# A helical minibinder on the surface of a DUF6922 protein

The surface covered by this binder was built from helices and neighbouring loops of a bacterial DUF6922 domain-containing protein. One target helix displayed aromatic and aliphatic side chains, with polar and charged groups nearby. The binder, an 83-residue miniprotein, met this surface with three helices and two loops. Every structure and outcome described here was computed, and none was measured.

Target sequence: MQSRIKKLPKSFKKYFWDVDFEEVDAEKNAFLVIKRVLDRGNTPDIKWLLERYGSQEIKKVVMTTRDLSRPTGNFWSIVLGLPPDKVLCLQKPYSPIHFGLSS

Starting binder sequence: QNKWKKLSFEKKKEVVKDLIKYFKNMEKSWEEDLRENPGSKDYKETEKFAKDAKSMIEFLIKNKDSNPDLALSAVIKYKKALQ

Modelled complex:
């Protein structure tokens, strides 16, 4: 079986400071890539993400992770048209993050 | 698509506070990207989004307590700018 190696744009390297960027695989590590780019990416990065994974895969990641900050979760849920009661990072307990917990 | 309109007034204010934080972080990130990548093919588009983020932050702050519905509506409309 032939493995498909999915390289990220080099401009994404700054988002993966805690791992070996050259080893990050867009197919095998899709969850990490989507989460990290939604959290930190600019508009071209988001367009790349939508092209690579499609809106359905991105929506699934947003809905099923607790590892997004509430600010990121709220924004992408609104933009992607997701109901807030089905987005885990918007349910208590919230992720302890730099933005602080307001509740 | 309008499930955000069903949130309580207090919850809407919390969401707007989070959106202000999101746009502040993104504006900083986009400004840094512009500085570090002056030759990017996406420079003009990123510059536009950084400018729009600044305007959005001001609008959200102005309305965060008095009119969170208006603030939320502005963010919903912002998704068109991502296309």
């Amino acid at each position: 079986m032939q493995s498909r190696i999915k390289k990220l744009p080099k401009s994404f390297k700054k988002y993966f400071w805690d791992v070996d960027f050259e080893e990050v695989d867009a197919e095998k590590n899709a969850f990490l890539v989507i989460k990290r780019v939604l959290d930190r990416g600019n508009t071209p990065d988001i367009k790349w993400l939508l092209e690579r994974y499609g809106s359905q895969e991105i929506k699934k990641v947003v809905m099923t992770t607790r590892d997004l900050s509430r600010p990121t979760g709220n924004f992408w849920s609104i933009v992607l048209g997701l109901p807030p009661d089905k987005v885990l990072c918007l349910q208590k307990p919230y992720s302890p993050i730099h933005f602080g917990l307001s509740s | 698509q309008n499930k955000w309109k069903k949130l309580s007034f207090e919850k809407k204010k919390e969401v707007v506070k989070d959106l202000i934080k999101y746009f502040k972080n993104m504006e900083k990130s986009w400004e840094e990207d512009l500085r570090e990548n002056p030759g990017s093919k996406d420079y003009k588009e990123t510059e536009k989004f950084a400018k729009d983020a600044k305007s959005m932050i001001e609008f959200l702050i102005k309305n965060k307590d008095s009119n969170p519905d208006l603030a939320l509506s502005a963010v919903i409309k912002y998704k068109k700018a991502l296309q």

Each variant carried one or two substitutions in the binder. It was made from, and compared with, the incumbent, meaning the best design up to that point.

## The binder's helices around target Phe75 and Thr43

The first variant changed Lys79 to Glu and Leu82 to Lys, both in the binder's third helix. Lys79 had rested against target Val79, and Leu82 against target Phe75 and Trp76. The pair was predicted to bind more weakly than the starting design. Glu79 touched target Phe75 and Val79, while Lys82 left the aromatic rings and hydrogen-bonded to target Thr43. Binder Trp4 also lost contacts. Giving up leucine's nonpolar packing may have contributed, though neither substitution was tested alone.

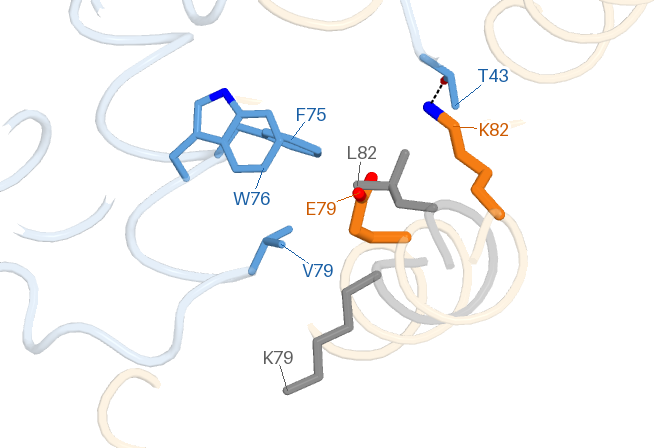
Leu82 to Lys and Lys79 to Glu beside target Thr43, Phe75, Trp76 and Val79, with old side chains gray, new ones orange and target residues blue. Each close-up shows one of several predicted models, with close polar atoms joined by dashes; the description keeps to bonds found in a majority of the models.

Next, Asp18 to Leu was combined with Leu82 to Val at the same aromatic contact. Asp18, in the first helix, had formed a salt bridge with target Arg70 and a hydrogen bond with target Asn74. This variant underperformed severely in silico, and no reliable bound arrangement emerged. Leucine could supply neither polar interaction, and valine had a shorter reach than the residue it replaced, so either change could have been responsible.

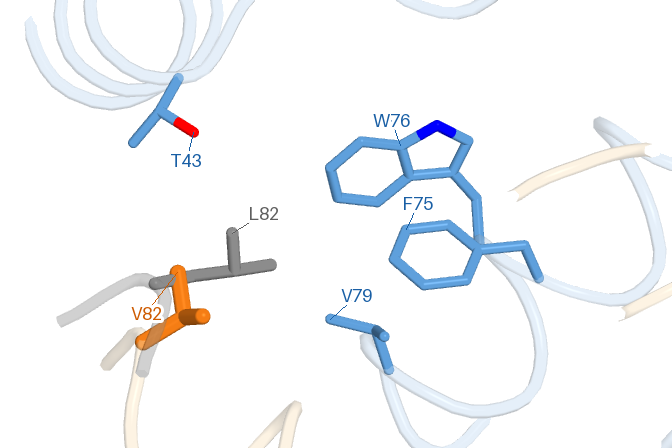
Leu82 to Val, overlaid on the incumbent's pose, near target Thr43, Phe75, Trp76 and Val79.

Met26 to Ala shortened a first-helix side chain that had lain against target Arg40 and Gly41. Predicted binding was far weaker, and the binder could not be placed with confidence. Since this was the only change, methionine's long, flexible side chain probably supplied packing that a methyl group could not.

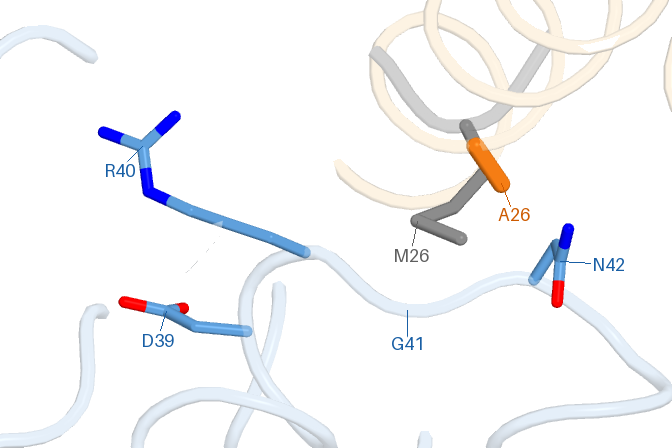
Met26 to Ala, overlaid on the incumbent's pose, near target Asp39, Arg40, Gly41 and Asn42.

Phe49 to Trp and Leu82 to Tyr enlarged two residues together. Phe49, in the second helix, had touched target Thr43, while Leu82 had met target Phe75 and Trp76. The variant was predicted to bind much more weakly, and its position on the target was uncertain. Crowding by one or both larger side chains was a plausible cause.

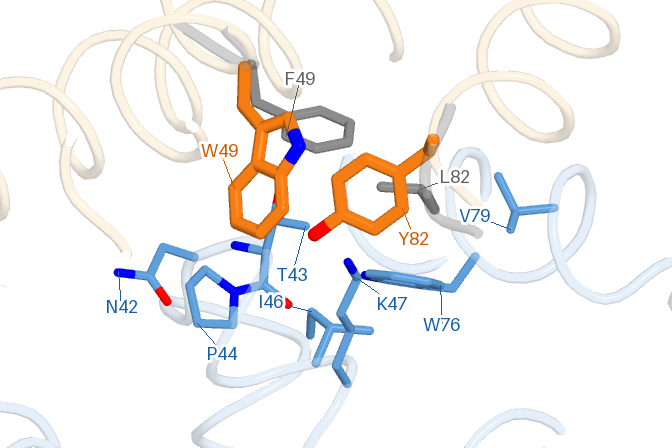
Leu82 to Tyr and Phe49 to Trp, overlaid on the incumbent's pose, near target Thr43, Pro44, Lys47 and Trp76.

In the first helix, Val15 to Lys was paired with Phe23 to Val. The original residues had contacted target Asn74 and Phe75, respectively. This combination underperformed by a wide margin in silico and yielded no trustworthy complex. The cost may have come from placing a charge in a close-packed spot, from removing an aromatic partner of target Phe75, or from both.

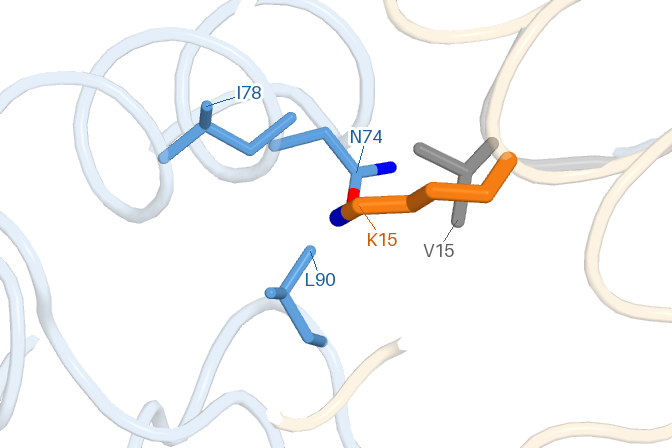
Val15 to Lys, overlaid on the incumbent's pose, near target Asn74, Ile78 and Leu90.

## The N-terminal loop and the contacts at target Val79 and Arg40

Lys3 to Tyr, in the binder's N-terminal loop, came with Lys21 to Glu in the first helix. Each lysine had leaned on a target proline, Pro83 and Pro71 respectively. The variant outperformed the starting design in silico and became the incumbent. Tyr3 lay along the target loop from Gly81 through Pro84, while Glu21 kept the contact with target Pro71. Aromatic rings often stack well on prolines, and a negative charge might have suited the neighbourhood of target Arg70, but the two contributions could not be separated.

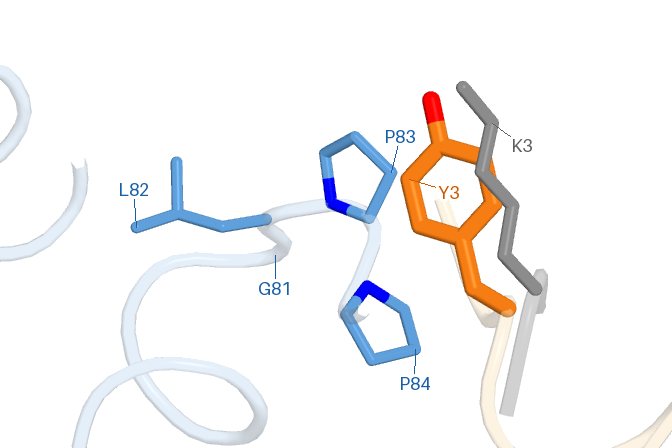
Lys3 to Tyr beside target Gly81, Leu82, Pro83 and Pro84.

On this background, Lys79 to Leu replaced the side chain facing target Val79. The result was predicted to bind far more weakly. Leu79 still touched that valine, but the binder shifted, and the salt bridge from binder Asp33 to target Lys14 was lost, as was the packing of binder Met26 on target Arg40. The local contacts did not explain the shift. Nonpolar character alone was apparently insufficient at this position.

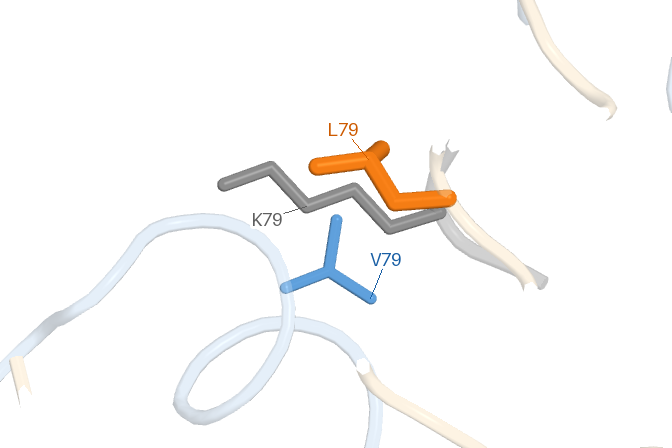
Lys79 to Leu beside target Val79.

Another variant joined Val15 to Ser with Met26 to Gln. In the incumbent, Val15 had only grazed target Asn74 and Ile78, and Met26 had pressed against target Arg40. The pair underperformed in silico. Ser15 remained at the fringe of target Asn74, and Gln26 traded the arginine contact for a hydrogen bond to the backbone of target Gly41. As with alanine, the loss of methionine's packing was a likely factor, although serine might also have destabilized the helix.

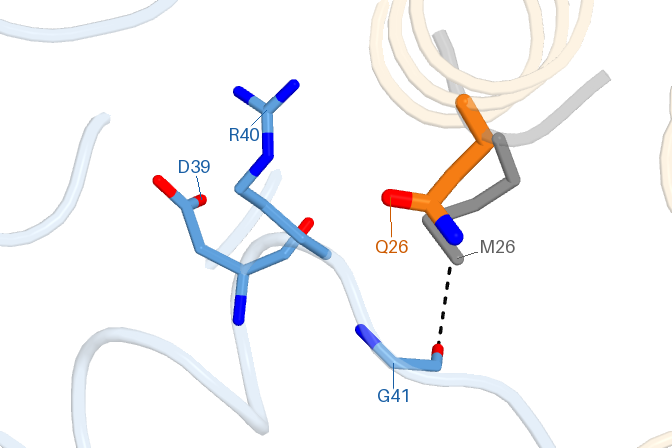
Met26 to Gln beside target Asp39, Arg40 and Gly41.

Trp4 to Tyr was then tried with Lys79 to Trp. Trp4 had covered target Ser77, Ile78 and Pro84, whereas Lys79 had reached only target Val79. Predicted to bind more tightly, this variant became the incumbent. Tyr4 retained those three contacts and added a hydrogen bond to target Asn74. Trp79 spread across target Ile46, Leu50, Trp76 and Val79, its broad indole ring spanning a hydrophobic patch that leucine had not. Either gain, or both, may have outweighed a few packing contacts lost elsewhere.

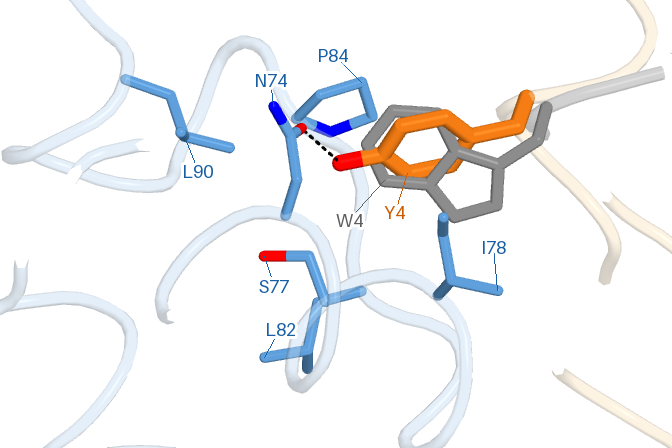
Trp4 to Tyr beside target Asn74, Ser77, Ile78 and Pro84.

Leu7 to Tyr altered a loop residue that had made no persistent contact with the target. Predicted binding was essentially unchanged, and the incumbent stayed. Tyr7 reached target Pro84, but binder Tyr4 lost that proline, its packing on target Ser77 and its hydrogen bond to target Asn74. The gain and the losses seemed to cancel.

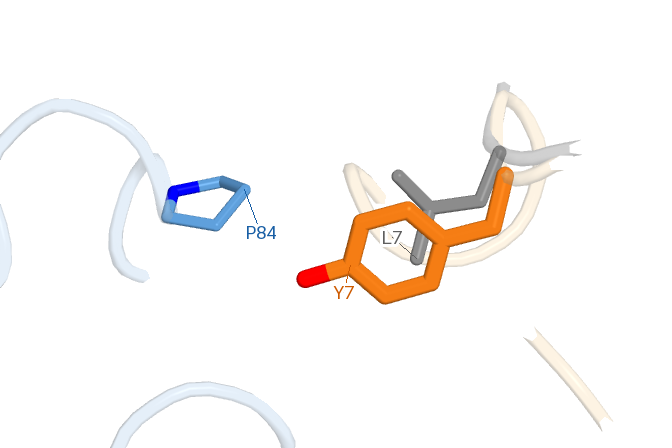
Leu7 to Tyr beside target Pro84.

## Along the target helix from Arg70 to Val79

Asp18 to Asn removed the charge from the residue that had paired with target Arg70, touched Pro71 and hydrogen-bonded to Asn74. The variant was predicted to bind more weakly. Asn18 kept the hydrogen bond but lost the salt bridge, and binder Tyr78 parted from target Phe75. Because aspartate and asparagine are so similar in shape, the comparison suggested that the negative charge itself mattered.

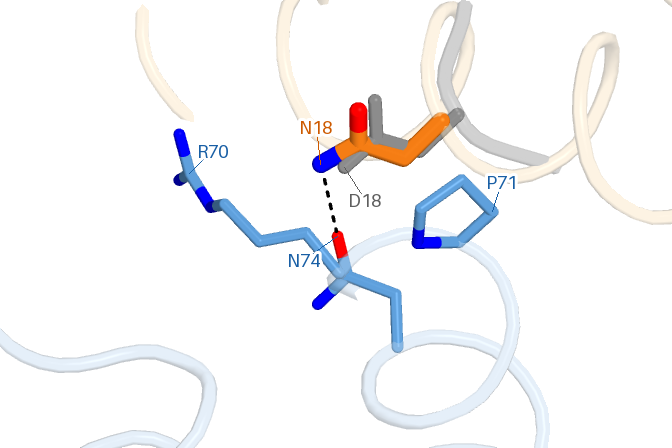
Asp18 to Asn beside target Arg70, Pro71 and Asn74.

Tyr4 to Ile put a branched side chain in place of the ring that had contacted target Asn74, Ser77, Ile78 and Pro84. It underperformed the incumbent in silico. Of those four partners, Ile4 reached only Ile78. Isoleucine probably lacked the breadth to cover this surface, and it had no hydroxyl to offer target Asn74.

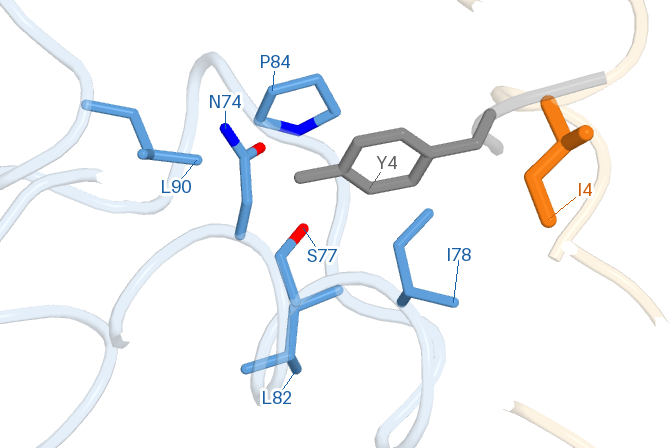
Tyr4 to Ile beside target Asn74, Ser77, Ile78 and Pro84.

The same Tyr4 to Ile substitution was also combined with Trp79 to Gly, which removed the ring lying on target Ile46, Leu50, Trp76 and Val79. Predicted binding was again weaker than the incumbent's. Ile4 met only target Ile78, and Gly79 scarcely reached target Val79. Binder Tyr3 gained hydrogen bonds to target Ser77 and the backbone of target Leu82, but these apparently could not make up for the lost contacts.

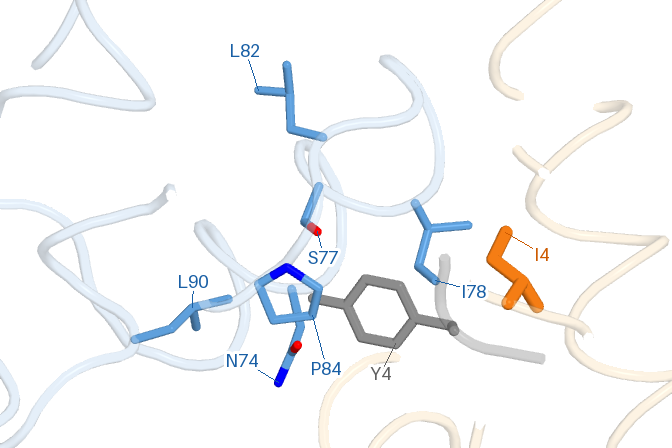
Tyr4 to Ile in the double variant, beside target Asn74, Ser77, Ile78 and Pro84.

Tyr22 to Ile, in the first helix, accompanied Leu72 to Val in the third. Tyr22 had sat against target Pro71, Thr72 and Phe75, and Leu72 had brushed target Ile78. In silico, the variant underperformed. Ile22 kept the same three neighbours and Val72 settled against target Ile78, yet binder Tyr4 lost its hydrogen bond and part of its packing. The penalty may therefore have been indirect, arising from a small change in how the binder sat along this helix.

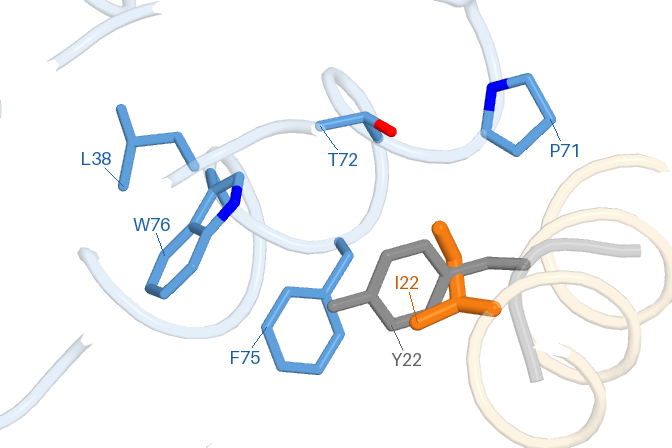
Tyr22 to Ile beside target Pro71, Thr72, Phe75 and Trp76.

Ile76 to Leu and Trp79 to Val both fell in the third helix, where Ile76 had contacted target Ile78 and Trp79 had spanned its hydrophobic patch. Together they were predicted to weaken binding. Leu76 made only glancing contact with target Ile78. The new valine touched target Phe75 and Val79 but fell short of target Ile46, Leu50 and Trp76. This fitted a preference for a large ring at binder position 79, though the looser fit at position 76 could have shared the blame.

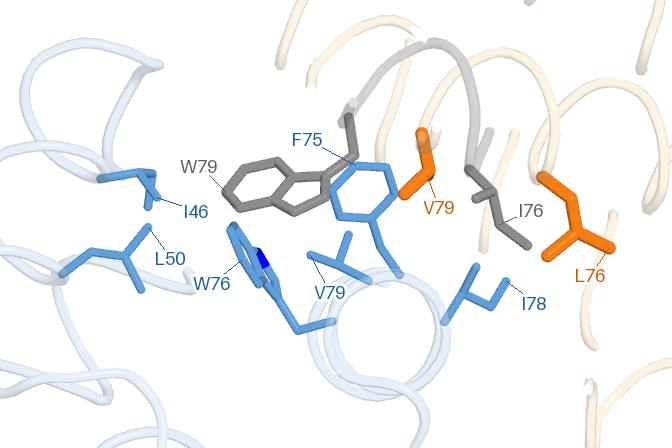
Trp79 to Val and Ile76 to Leu beside target Ile46, Leu50, Phe75, Trp76, Ile78 and Val79.

## The binder's second helix and the charged margins

Phe49 to Gly removed a side chain that, in the incumbent, had rested on target Thr43 and Pro44. The variant outperformed the incumbent in silico and replaced it. Gly49 made no lasting contact with the target, but the binder's first helix gained several. Its Asn25 and Trp30 hydrogen-bonded to the backbones of target His98 and Gly41, respectively, and its Met26 returned to target Arg40. Although glycine usually costs helix stability, removing the ring may have let the neighbouring helix seat more closely. That reading also fitted the earlier variant with a bulkier tryptophan here.

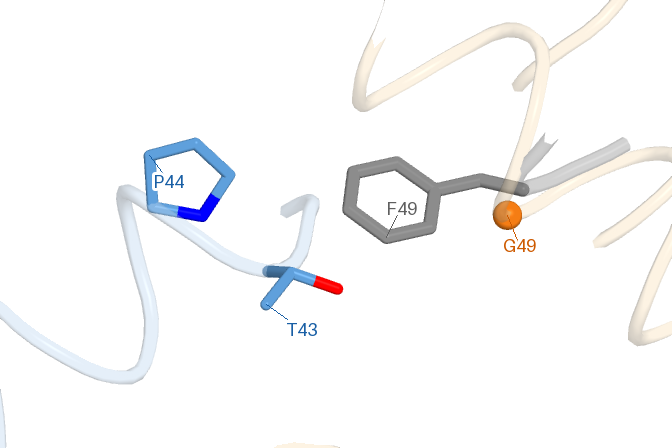
Phe49 to Gly beside target Thr43 and Pro44.

With Gly49 in place, Asp18 to Tyr was paired with Leu72 to Pro. Asp18 had still engaged target Arg70, Pro71 and Asn74, while Leu72 had lain just within reach of target Ile78. The variant was predicted to bind more weakly. Tyr18 touched all three of aspartate's partners, but a hydrogen bond to the arginine replaced the salt bridge. The binder also shifted, and its Tyr4 lost hold of target Asn74. Both the missing charge and a proline within the third helix were plausible causes.

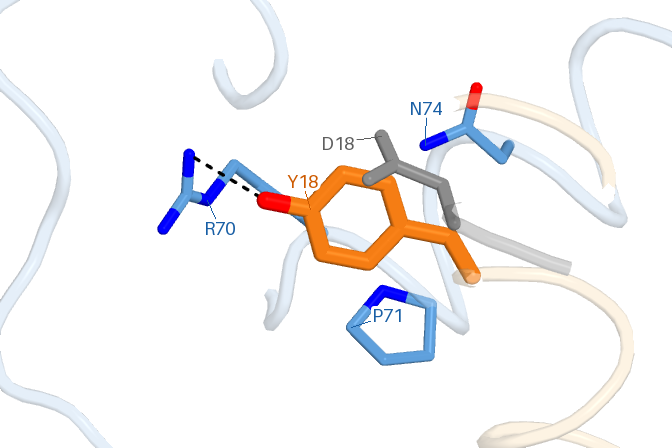
Asp18 to Tyr beside target Arg70, Pro71 and Asn74.

Asp42 to Leu and Glu45 to Ser removed two acidic groups from the binder. Asp42, in a loop, had touched target Pro44 and sat near the like charge of target Asp45. Glu45, in the second helix, had lain against target Thr43 and Pro44. The variant underperformed in silico. Leu42 only skimmed target Ser11, Lys14 and Asp45, while Ser45 kept just the proline contact. Binder Asn25, Trp30 and Glu32 all lost hydrogen bonds to the target backbone, which probably outweighed any relief of charge repulsion.

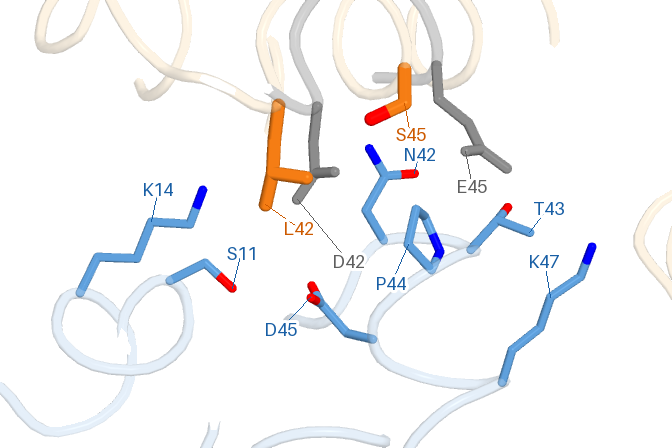
Asp42 to Leu and Glu45 to Ser beside target Ser11, Lys14, Thr43, Pro44 and Asp45.

## The interface as a whole

The best design overall carried Lys3 to Tyr, Trp4 to Tyr, Lys21 to Glu, Phe49 to Gly and Lys79 to Trp. It was predicted to bind far more tightly than the starting design, and its interface was modelled with confidence.

Final binder sequence: QNYYKKLSFEKKKEVVKDLIEYFKNMEKSWEEDLRENPGSKDYKETEKGAKDAKSMIEFLIKNKDSNPDLALSAVIKYWKALQ

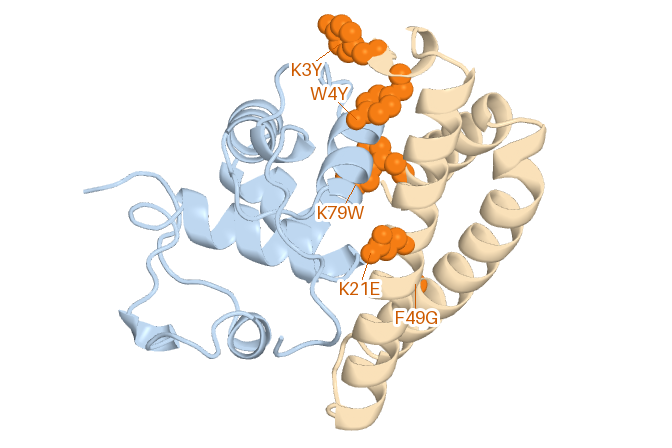
The final complex, with the target pale blue, the binder pale orange and the side chains that differ from the start as orange spheres.

The predictions favored a binder that surrounded target Phe75 and Ile78 with nonpolar and aromatic side chains, here Leu19, Tyr22, Phe23, Val75, Ile76 and Tyr78. Around that core they favored broad rings: Tyr3 along the target's Gly81 to Pro84 loop, Tyr4 with its hydrogen bond to target Asn74, and Trp79 across target Ile46, Leu50, Trp76 and Val79. These rings, like Glu21, entered in paired substitutions, so their individual shares remained uncertain.

Single substitutions gave the clearest preferences. In the binder, they favored a negative charge at position 18 opposite target Arg70, a long side chain such as methionine at position 26, tyrosine over isoleucine at position 4, and glycine over phenylalanine at position 49.

The predictions argued against aliphatic replacements for the rings at binder positions 4 and 79, and against removing the acidic pair at positions 42 and 45. Every variant that replaced binder Leu82 also underperformed in silico, though always alongside another change. Overall, they favored side chains that fitted their own patch of the target while leaving the binder's more distant contacts largely intact.